Client: Which surface of the target does this nanobody cover? The target is the ferredoxin subunit of toluene 1,2-dioxygenase from Chloroflexota.

Target sequence: MDIGDRPIVIFNIAGRLFAIGDVCTHDDGPLGDGELDGYNIVCPRHGAEFDVRSGKVMKMPAVVDVPAYPVRVTDGTIQIGIPKEQA

Starting nanobody: QVQLQESGGGLVQAGGSLRLSCAASGRTSSILLMGWFRQAPGKEREFVATIYWIGGSTYYTDSVKGRFTISRDNAKNTVYLQMNSLKPDDTAVYYCAATLRFRGPPTDPRLYQYWGQGTQVTVSS

This is the structural model for those sequences.
């Protein structure tokens, strides 16, 4: 899912929604293709892990966090907050 | 991690109705989308309808709008497709699909991770 020029993936964990950048910071691969282990998404290429709640790197070989975005449901629609002044 | 089982297909006359069911099991608390695709012989699998598991928004392909209704029962982890005013062009194998990740348009079959075995719907004139 692209919002502007940002690939974003959304997860549901026990009824709570989380949104992060869909690009693994180690190899630029699609991060959301990996397996979810608790709150960690495991990049399928080299096994880097990121916390879907915060975007923080949890396991090498990645060393750079992915962006995390606020997400909510309004009138049955999923909405993702994109900061206006972030560059 | 999710298994899907369809039921409710069959033979029906044009103008008739059928209701398809799709029961999900496994890691169902993480489902984001469930929906229906269909495939007629010699054609590509096409989107029919989908429902967001959280929030309940629905989307339909144009050719079924007003005739088909997708709904859900979260307590049973089941979605339904109520098909009314059926036409011979609706004849196809109907597949239930689900995804735990949402990253693209809900109409794209490549974005659904889990699929049922399909149920045949045949609409005769």
């Amino acid at each position: 899912m692209d919002i502007g020029d940002r690939p974003i993936v959304i997860f549901n964990i026990a009824g709570r929604l989380f949104a992060i950048g869909d690009v693994c910071t180690h190899d630029d691969g699609p991060l959301g293709d990996g397996e979810l282990d608790g709150y960690n998404i495991v990049c399928p290429r080299h096994g880097a892990e990121f916390d879907v709640r915060s975007g923080k790197v949890m396991k090498m070989p990645a060393v750079v966090d992915v962006p995390a975005y606020p997400v909510r449901v309004t009138d049955g629609t999923i909405q993702i907050g994109i900061p206006k002044e972030q560059a | 991690q999710v298994q899907l089982q369809e039921s409710g297909g069959g033979l029906v006359q044009a103008g008739g109705s059928l209701r398809l069911s799709c029961a999900a099991s496994g890691r169902t608390s993480s489902i984001l989308l469930m929906g229906w695709f269909r495939q007629a012989p010699g054609k590509e699998r096409e989107f029919v309808a989908t429902i967001y598991w959280i929030g309940g928004s629905t989307y339909y392909t144009d050719s079924v709008k007003g005739r088909f209704t997708i709904s859900r029962d979260n307590a049973k982890n089941t979605v339904y497709l109520q098909m009314n005013s059926l036409k011979p062009d609706d004849t196809a194998v109907y597949y239930c699909a689900a995804t735990l990740r949402f990253r693209g348009p809900p109409t794209d079959p490549r974005l659904y991770q889990y699929w049922g075995q399909g149920t045949q719907v045949t609409v005769s004139s």

Consultant: It covers the target's strand around V9 to N12, with M1, D22 and G32 to G34 toward one side and V73, G76 and I78 toward the other. Numbering is sequential along each chain, with no antibody scheme. Structures and outcomes alike come from computer prediction, with nothing measured in a lab. Each variant is compared with the template, the best design so far.

Client: Is L32S, in CDR1, bad news for binding?

Consultant: Yes, it is predicted to be bad news. The binder's L32 rests against target I10, F11 and N12, whereas the serine variant has no reliable docking position. A small polar side chain probably cannot cover this largely hydrophobic patch.

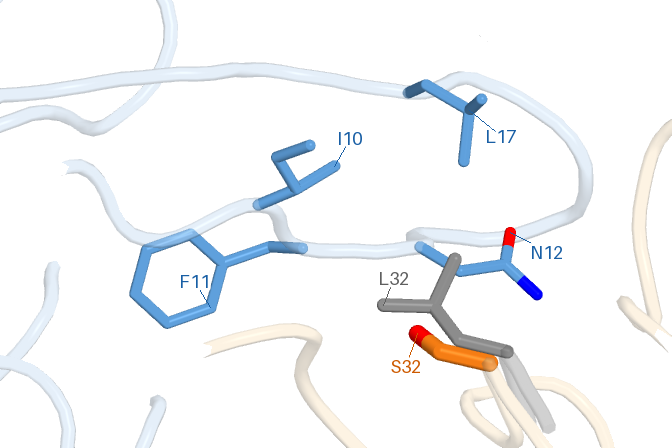
L32S beside target I10, F11, N12 and L17, with the old side chain gray, the new one orange and target residues blue. Dashes in these pictures mark polar contacts in a single prediction; a bond that most other predictions lack is treated as absent in the text.

Client: State whether S30G is favourable or unfavourable for binding.

Consultant: Strongly favourable in the prediction, so it becomes the template. The binder's S30 hydrogen-bonds to the backbone of target N12, which glycine only grazes. Meanwhile, in CDR3, R101 gains packing on target G32 and F102 on target I78. Glycine's flexibility may let the binder settle better, outweighing the lost bond.

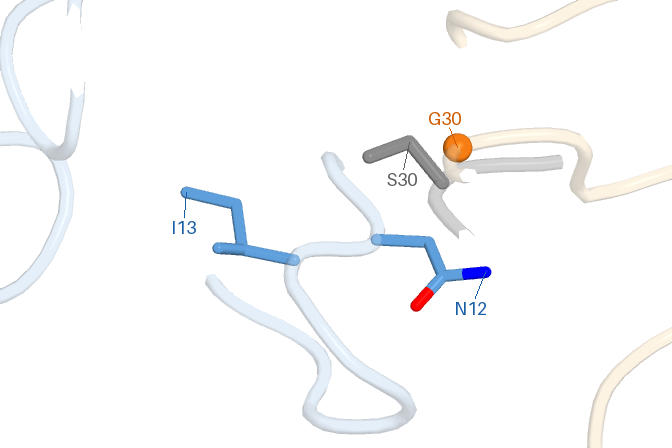
S30G near target N12 and I13.

Client: Does I54G, in CDR2, reduce the binder's affinity?

Consultant: Yes, predicted affinity falls sharply. The binder's I54 lies against target N12, G15 and L17, and with glycine the model finds no convincing complex. Removing the side chain presumably leaves a hydrophobic gap.

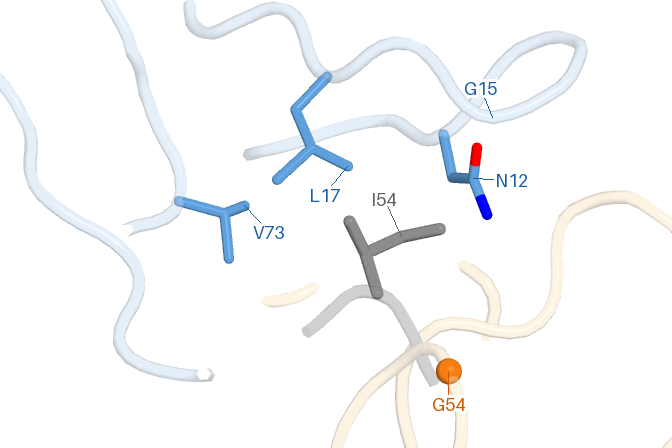
I54G with target N12, G15, L17 and V73.

Client: Would R101L disrupt binding?

Consultant: Yes, modelled binding is severely disrupted. The binder's R101 packs against target V9, F11, G32 and L36 and hydrogen-bonds to the backbone of G32 and G34. Leucine is shorter and has no side-chain donors, which may be why its placement is uncertain.

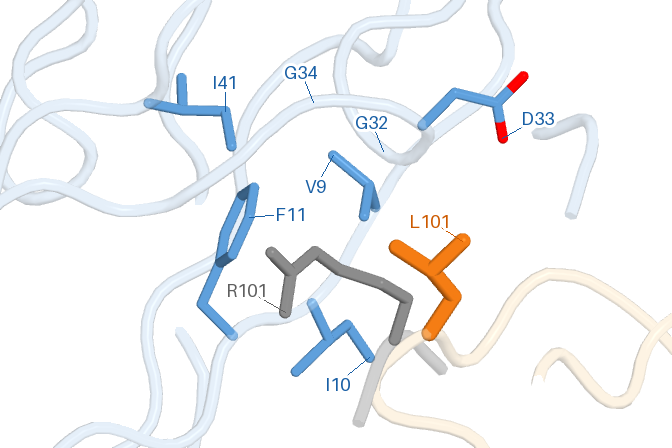
R101L among target V9, F11, G32 and G34.

Client: Is L32M bad news for binding?

Consultant: No, it is predicted to be good news, and it joins S30G in the template. Methionine keeps leucine's contacts with target I10 and N12 but trades F11 for L17. Its longer, flexible hydrophobic chain seems to fit this patch better.

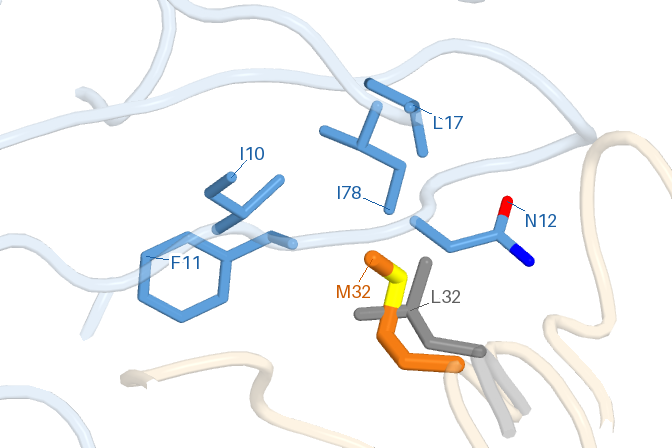
L32M beside target I10, F11, N12 and L17.

Client: Is G30R/S57G favourable or unfavourable?

Consultant: Very unfavourable, by the prediction. At binder position 30, a light touch on target N12 gives way to arginine packing on target L36, which the binder's R101 no longer contacts. In CDR2, S57 loses its packing and side-chain hydrogen bond to target G76, leaving a bond between backbones. The binder's M32 gains target F11. Arginine may crowd R101, but either replacement could be responsible.

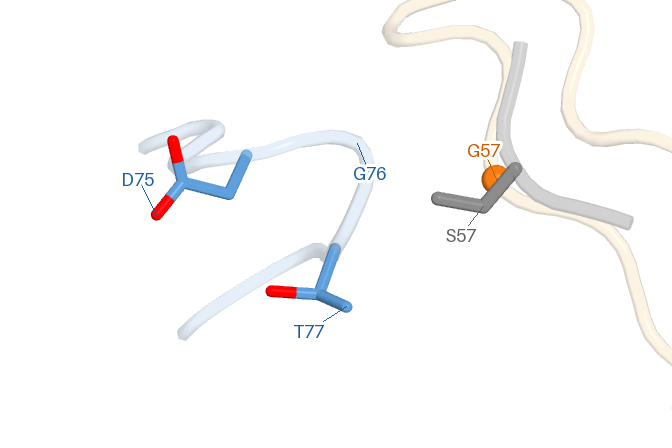
S57G next to target D75, G76 and T77.

Client: Does I31L/G104W reduce affinity?

Consultant: No, computed affinity increases, and both replacements enter the template. Binder position 31 keeps its backbone hydrogen bond to target N12. In CDR3, G104 has no steady contact, while tryptophan lies against target M1 and D2. The binder's S57 adds a backbone bond to target G76, though its R27 loses a salt bridge to target E35. The added aromatic surface plausibly helps, but the credit belongs to the pair.

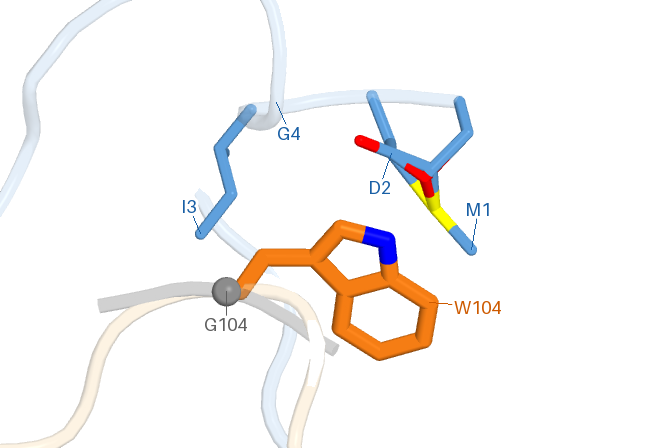
G104W by target M1, D2, I3 and G4.

Client: Would R103Y disrupt binding?

Consultant: Yes, predicted binding is badly disrupted. The binder's R103 packs on target V9 and G32 and forms salt bridges with D22 and D33. With tyrosine, no dependable arrangement emerges, probably because a neutral ring cannot pair with those acidic side chains.

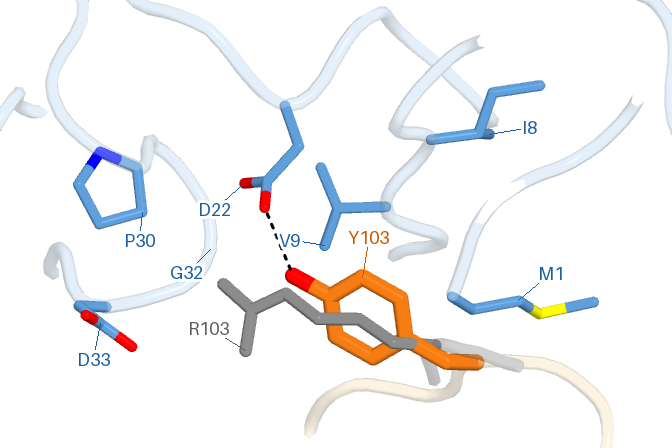
R103Y facing target V9, D22, G32 and D33.

Client: Is G56E/R101N bad news for binding?

Consultant: Yes, very bad news in the prediction. Binder position 56 goes from grazing target G76 to packing and backbone bonding with it, and the binder's R103 gains packing on target D22. Asparagine at 101 still bonds to target G32 and G34 and touches F11, but loses V9 and L36. Shorter reach may be the cost, although this variant alone cannot separate the replacements.

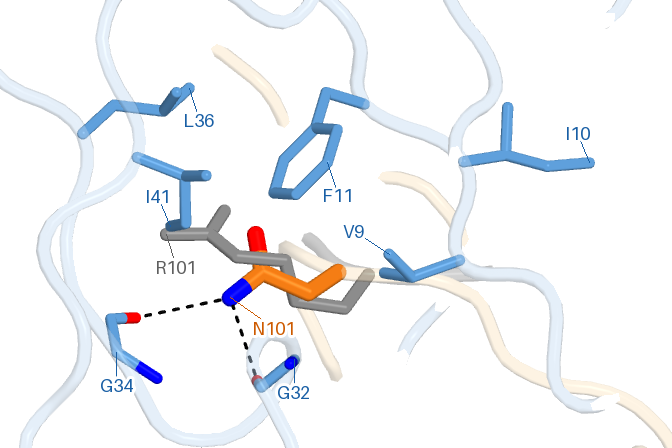
R101N with target V9, F11, G32, G34 and L36.

Client: State whether L31V/R103Y is favourable or unfavourable.

Consultant: Strongly unfavourable, as modelled. The template has L31's backbone bond to target N12 and R103's salt bridges to target D22 and D33, while this variant cannot be placed with confidence. R103Y alone already causes a large drop, so valine's effect remains unknown.

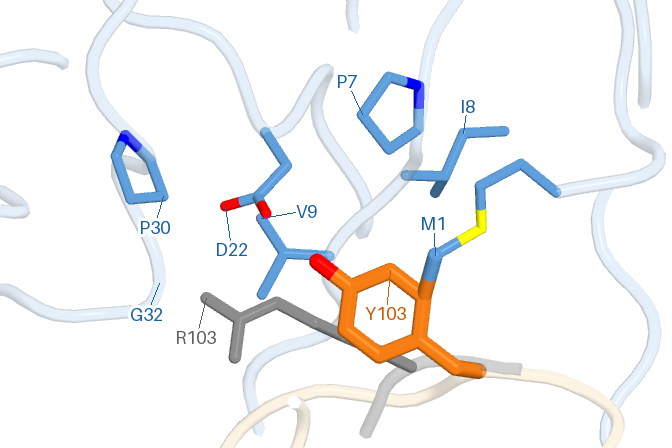
R103Y near target V9, D22, P30 and G32.

Client: Does M32L reduce affinity?

Consultant: Yes, affinity is expected to decrease. Restoring leucine regains target F11 but gives up L17, and the binder's I54 loses L17 too. This agrees with the earlier comparison and suggests that covering target L17 is worth more here than touching F11.

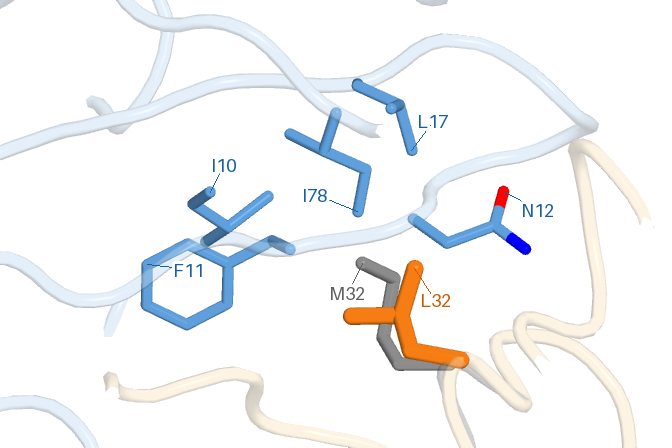
M32L beside target I10, F11, N12 and L17.

Client: Would R103M/W104H disrupt binding?

Consultant: Yes, heavily, according to the model, which settles on no trustworthy complex. Methionine lacks the charge that pairs R103 with target D22 and D33, and histidine offers less surface than tryptophan to target M1 and D2. Both could contribute.

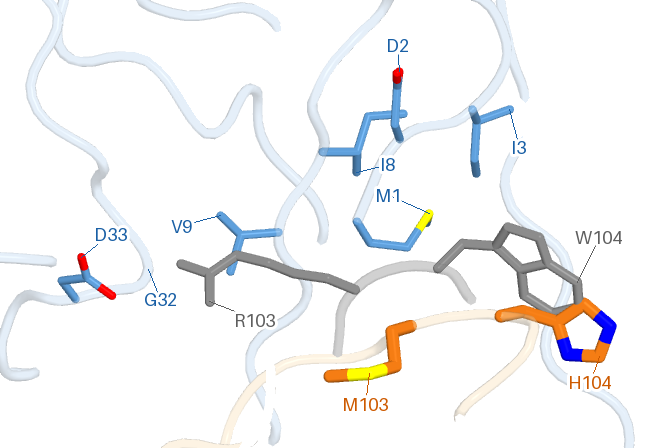
R103M/W104H with target M1, D2, V9, G32 and D33.

Client: Is G56E by itself bad news?

Consultant: No, it is predicted to be neither good nor bad, and the template stays. Where glycine hardly meets target G76, glutamate packs against it and makes a backbone bond, without evident benefit. That points to R101N as the likely cause of the drop with G56E/R101N.

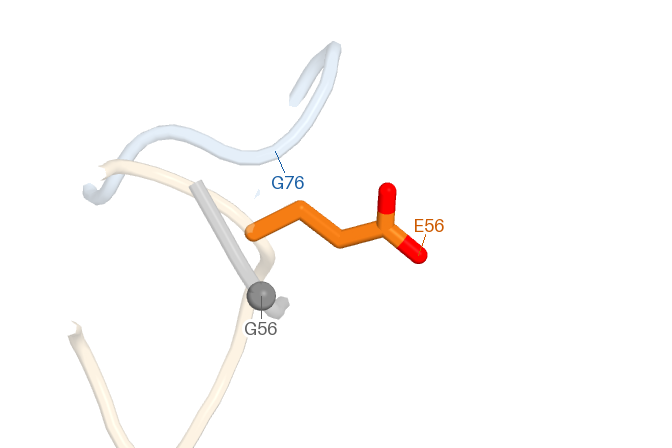
G56E next to target G76.

Client: Is R101Q favourable or unfavourable?

Consultant: Highly unfavourable in the prediction. Arginine spans target V9, F11 and L36 while bonding to the backbone of G32 and G34, but the glutamine variant has no clear binding position. Taken with leucine and asparagine, this suggests that neither hydrophobicity nor hydrogen bonding suffices without arginine's length and charged tip.

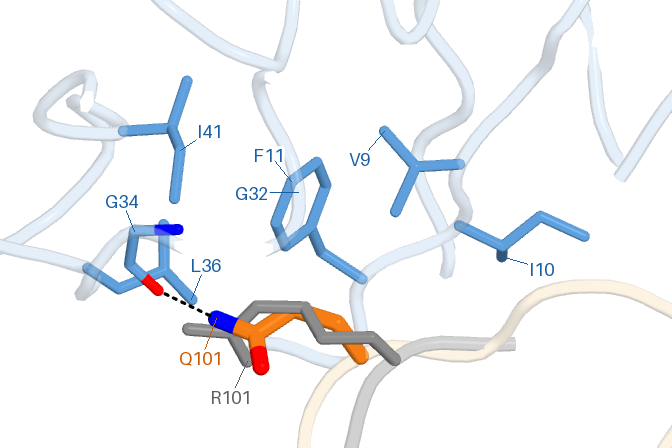
R101Q among target V9, F11, G32, G34 and L36.

Client: Does L100T, in CDR3, reduce affinity?

Consultant: Yes, modelled affinity drops steeply. The binder's L100 only brushes target I10 and F11, while threonine makes a backbone bond with N12. The CDR1 bond to target N12 moves from L31 to G30. The binder's I54 leaves N12 for target V73 and G76, and its Y52 loses target I78. Leucine may therefore hold the loops in position despite touching the target so little.

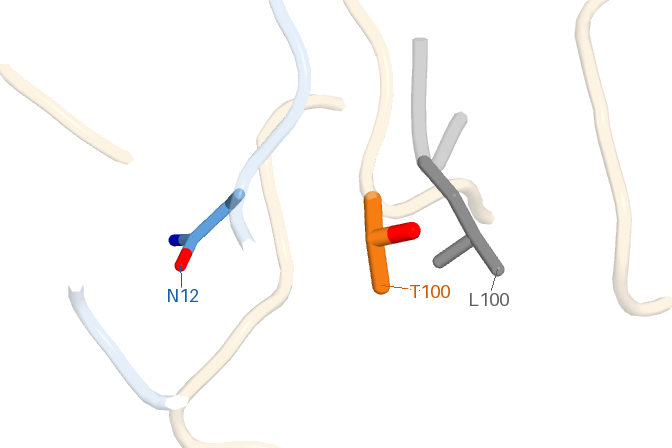
L100T near target N12.

Client: Would Y52R/F102V disrupt binding?

Consultant: Yes, a large disruption is predicted. In CDR2, Y52 packs on target I78, whereas arginine just skims I78 and M1. Valine keeps F102's backbone bond and packing with target I10. Again the bond to target N12 moves from L31 to G30, while the binder's M32 loses target I10 and its I54 leaves N12 for target V73 and I78. Losing both aromatic rings may shift the binder, but their shares are unresolved.

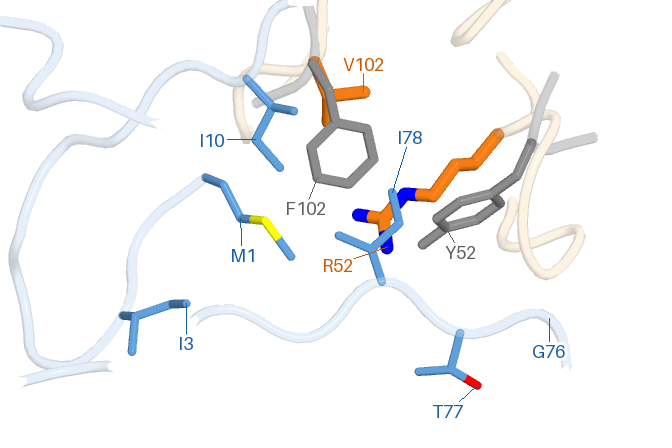
Y52R/F102V around target M1, I10, G76 and I78.

Client: Is L100M/R103T bad news for binding?

Consultant: Yes, it is predicted to be very bad news, with no credible docking arrangement. Threonine cannot replace R103's salt bridges to target D22 and D33, consistent with the other variants at that position. Whether methionine can stand in for L100, lightly touching target I10 and F11, stays open.

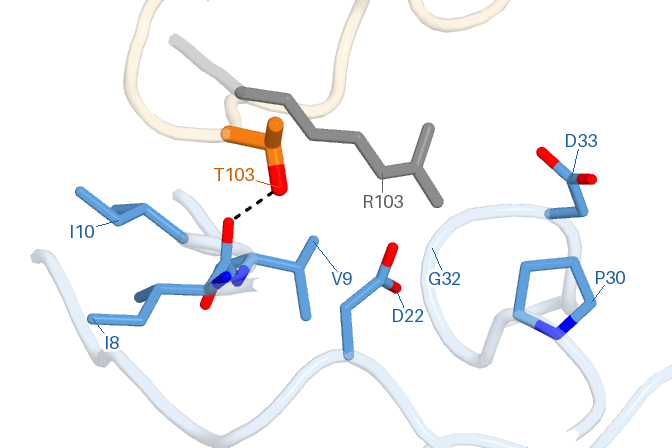
R103T facing target V9, D22, G32 and D33.

Client: Which design comes out best overall?

Consultant: The template carrying S30G/I31L/L32M/G104W. It is predicted to bind far better than the starting nanobody, though its modelled interface is only moderately certain.

Final nanobody: QVQLQESGGGLVQAGGSLRLSCAASGRTSGLMLMGWFRQAPGKEREFVATIYWIGGSTYYTDSVKGRFTISRDNAKNTVYLQMNSLKPDDTAVYYCAATLRFRWPPTDPRLYQYWGQGTQVTVSS

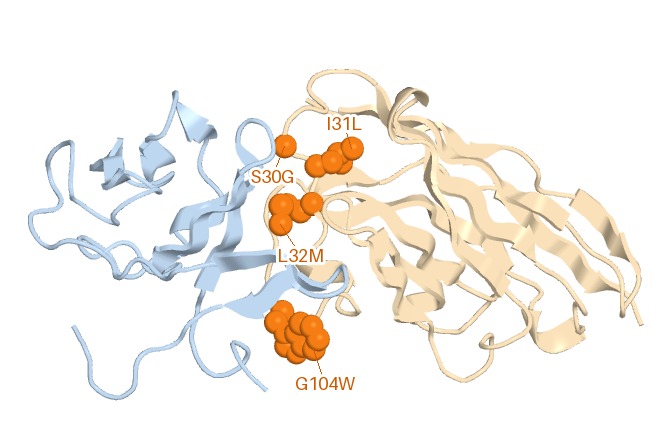
The final complex, with the target pale blue, the binder pale orange and side chains that differ from the start as orange spheres.

Client: What does this target want from a binder?

Consultant: The predictions favour two arginines in CDR3: R101 reaching across target V9, F11 and L36 to the backbone of G32 and G34, and R103 pairing with target D22 and D33. They favour hydrophobic cover of target I10 and L17, supplied by the binder's M32 and I54, along with glycine at binder position 30 and leucine at 100. Support for the binder's L31 at target N12, W104 at M1 and D2, Y52 at I78, F102 at I10 and S57 at G76 is less direct, coming only from paired replacements. Binder position 56 tolerates glutamate.

The predictions argue against neutral substitutes for either arginine, tiny side chains at binder positions 32 and 54, and threonine at 100, whose new hydrogen bond comes with lost packing elsewhere.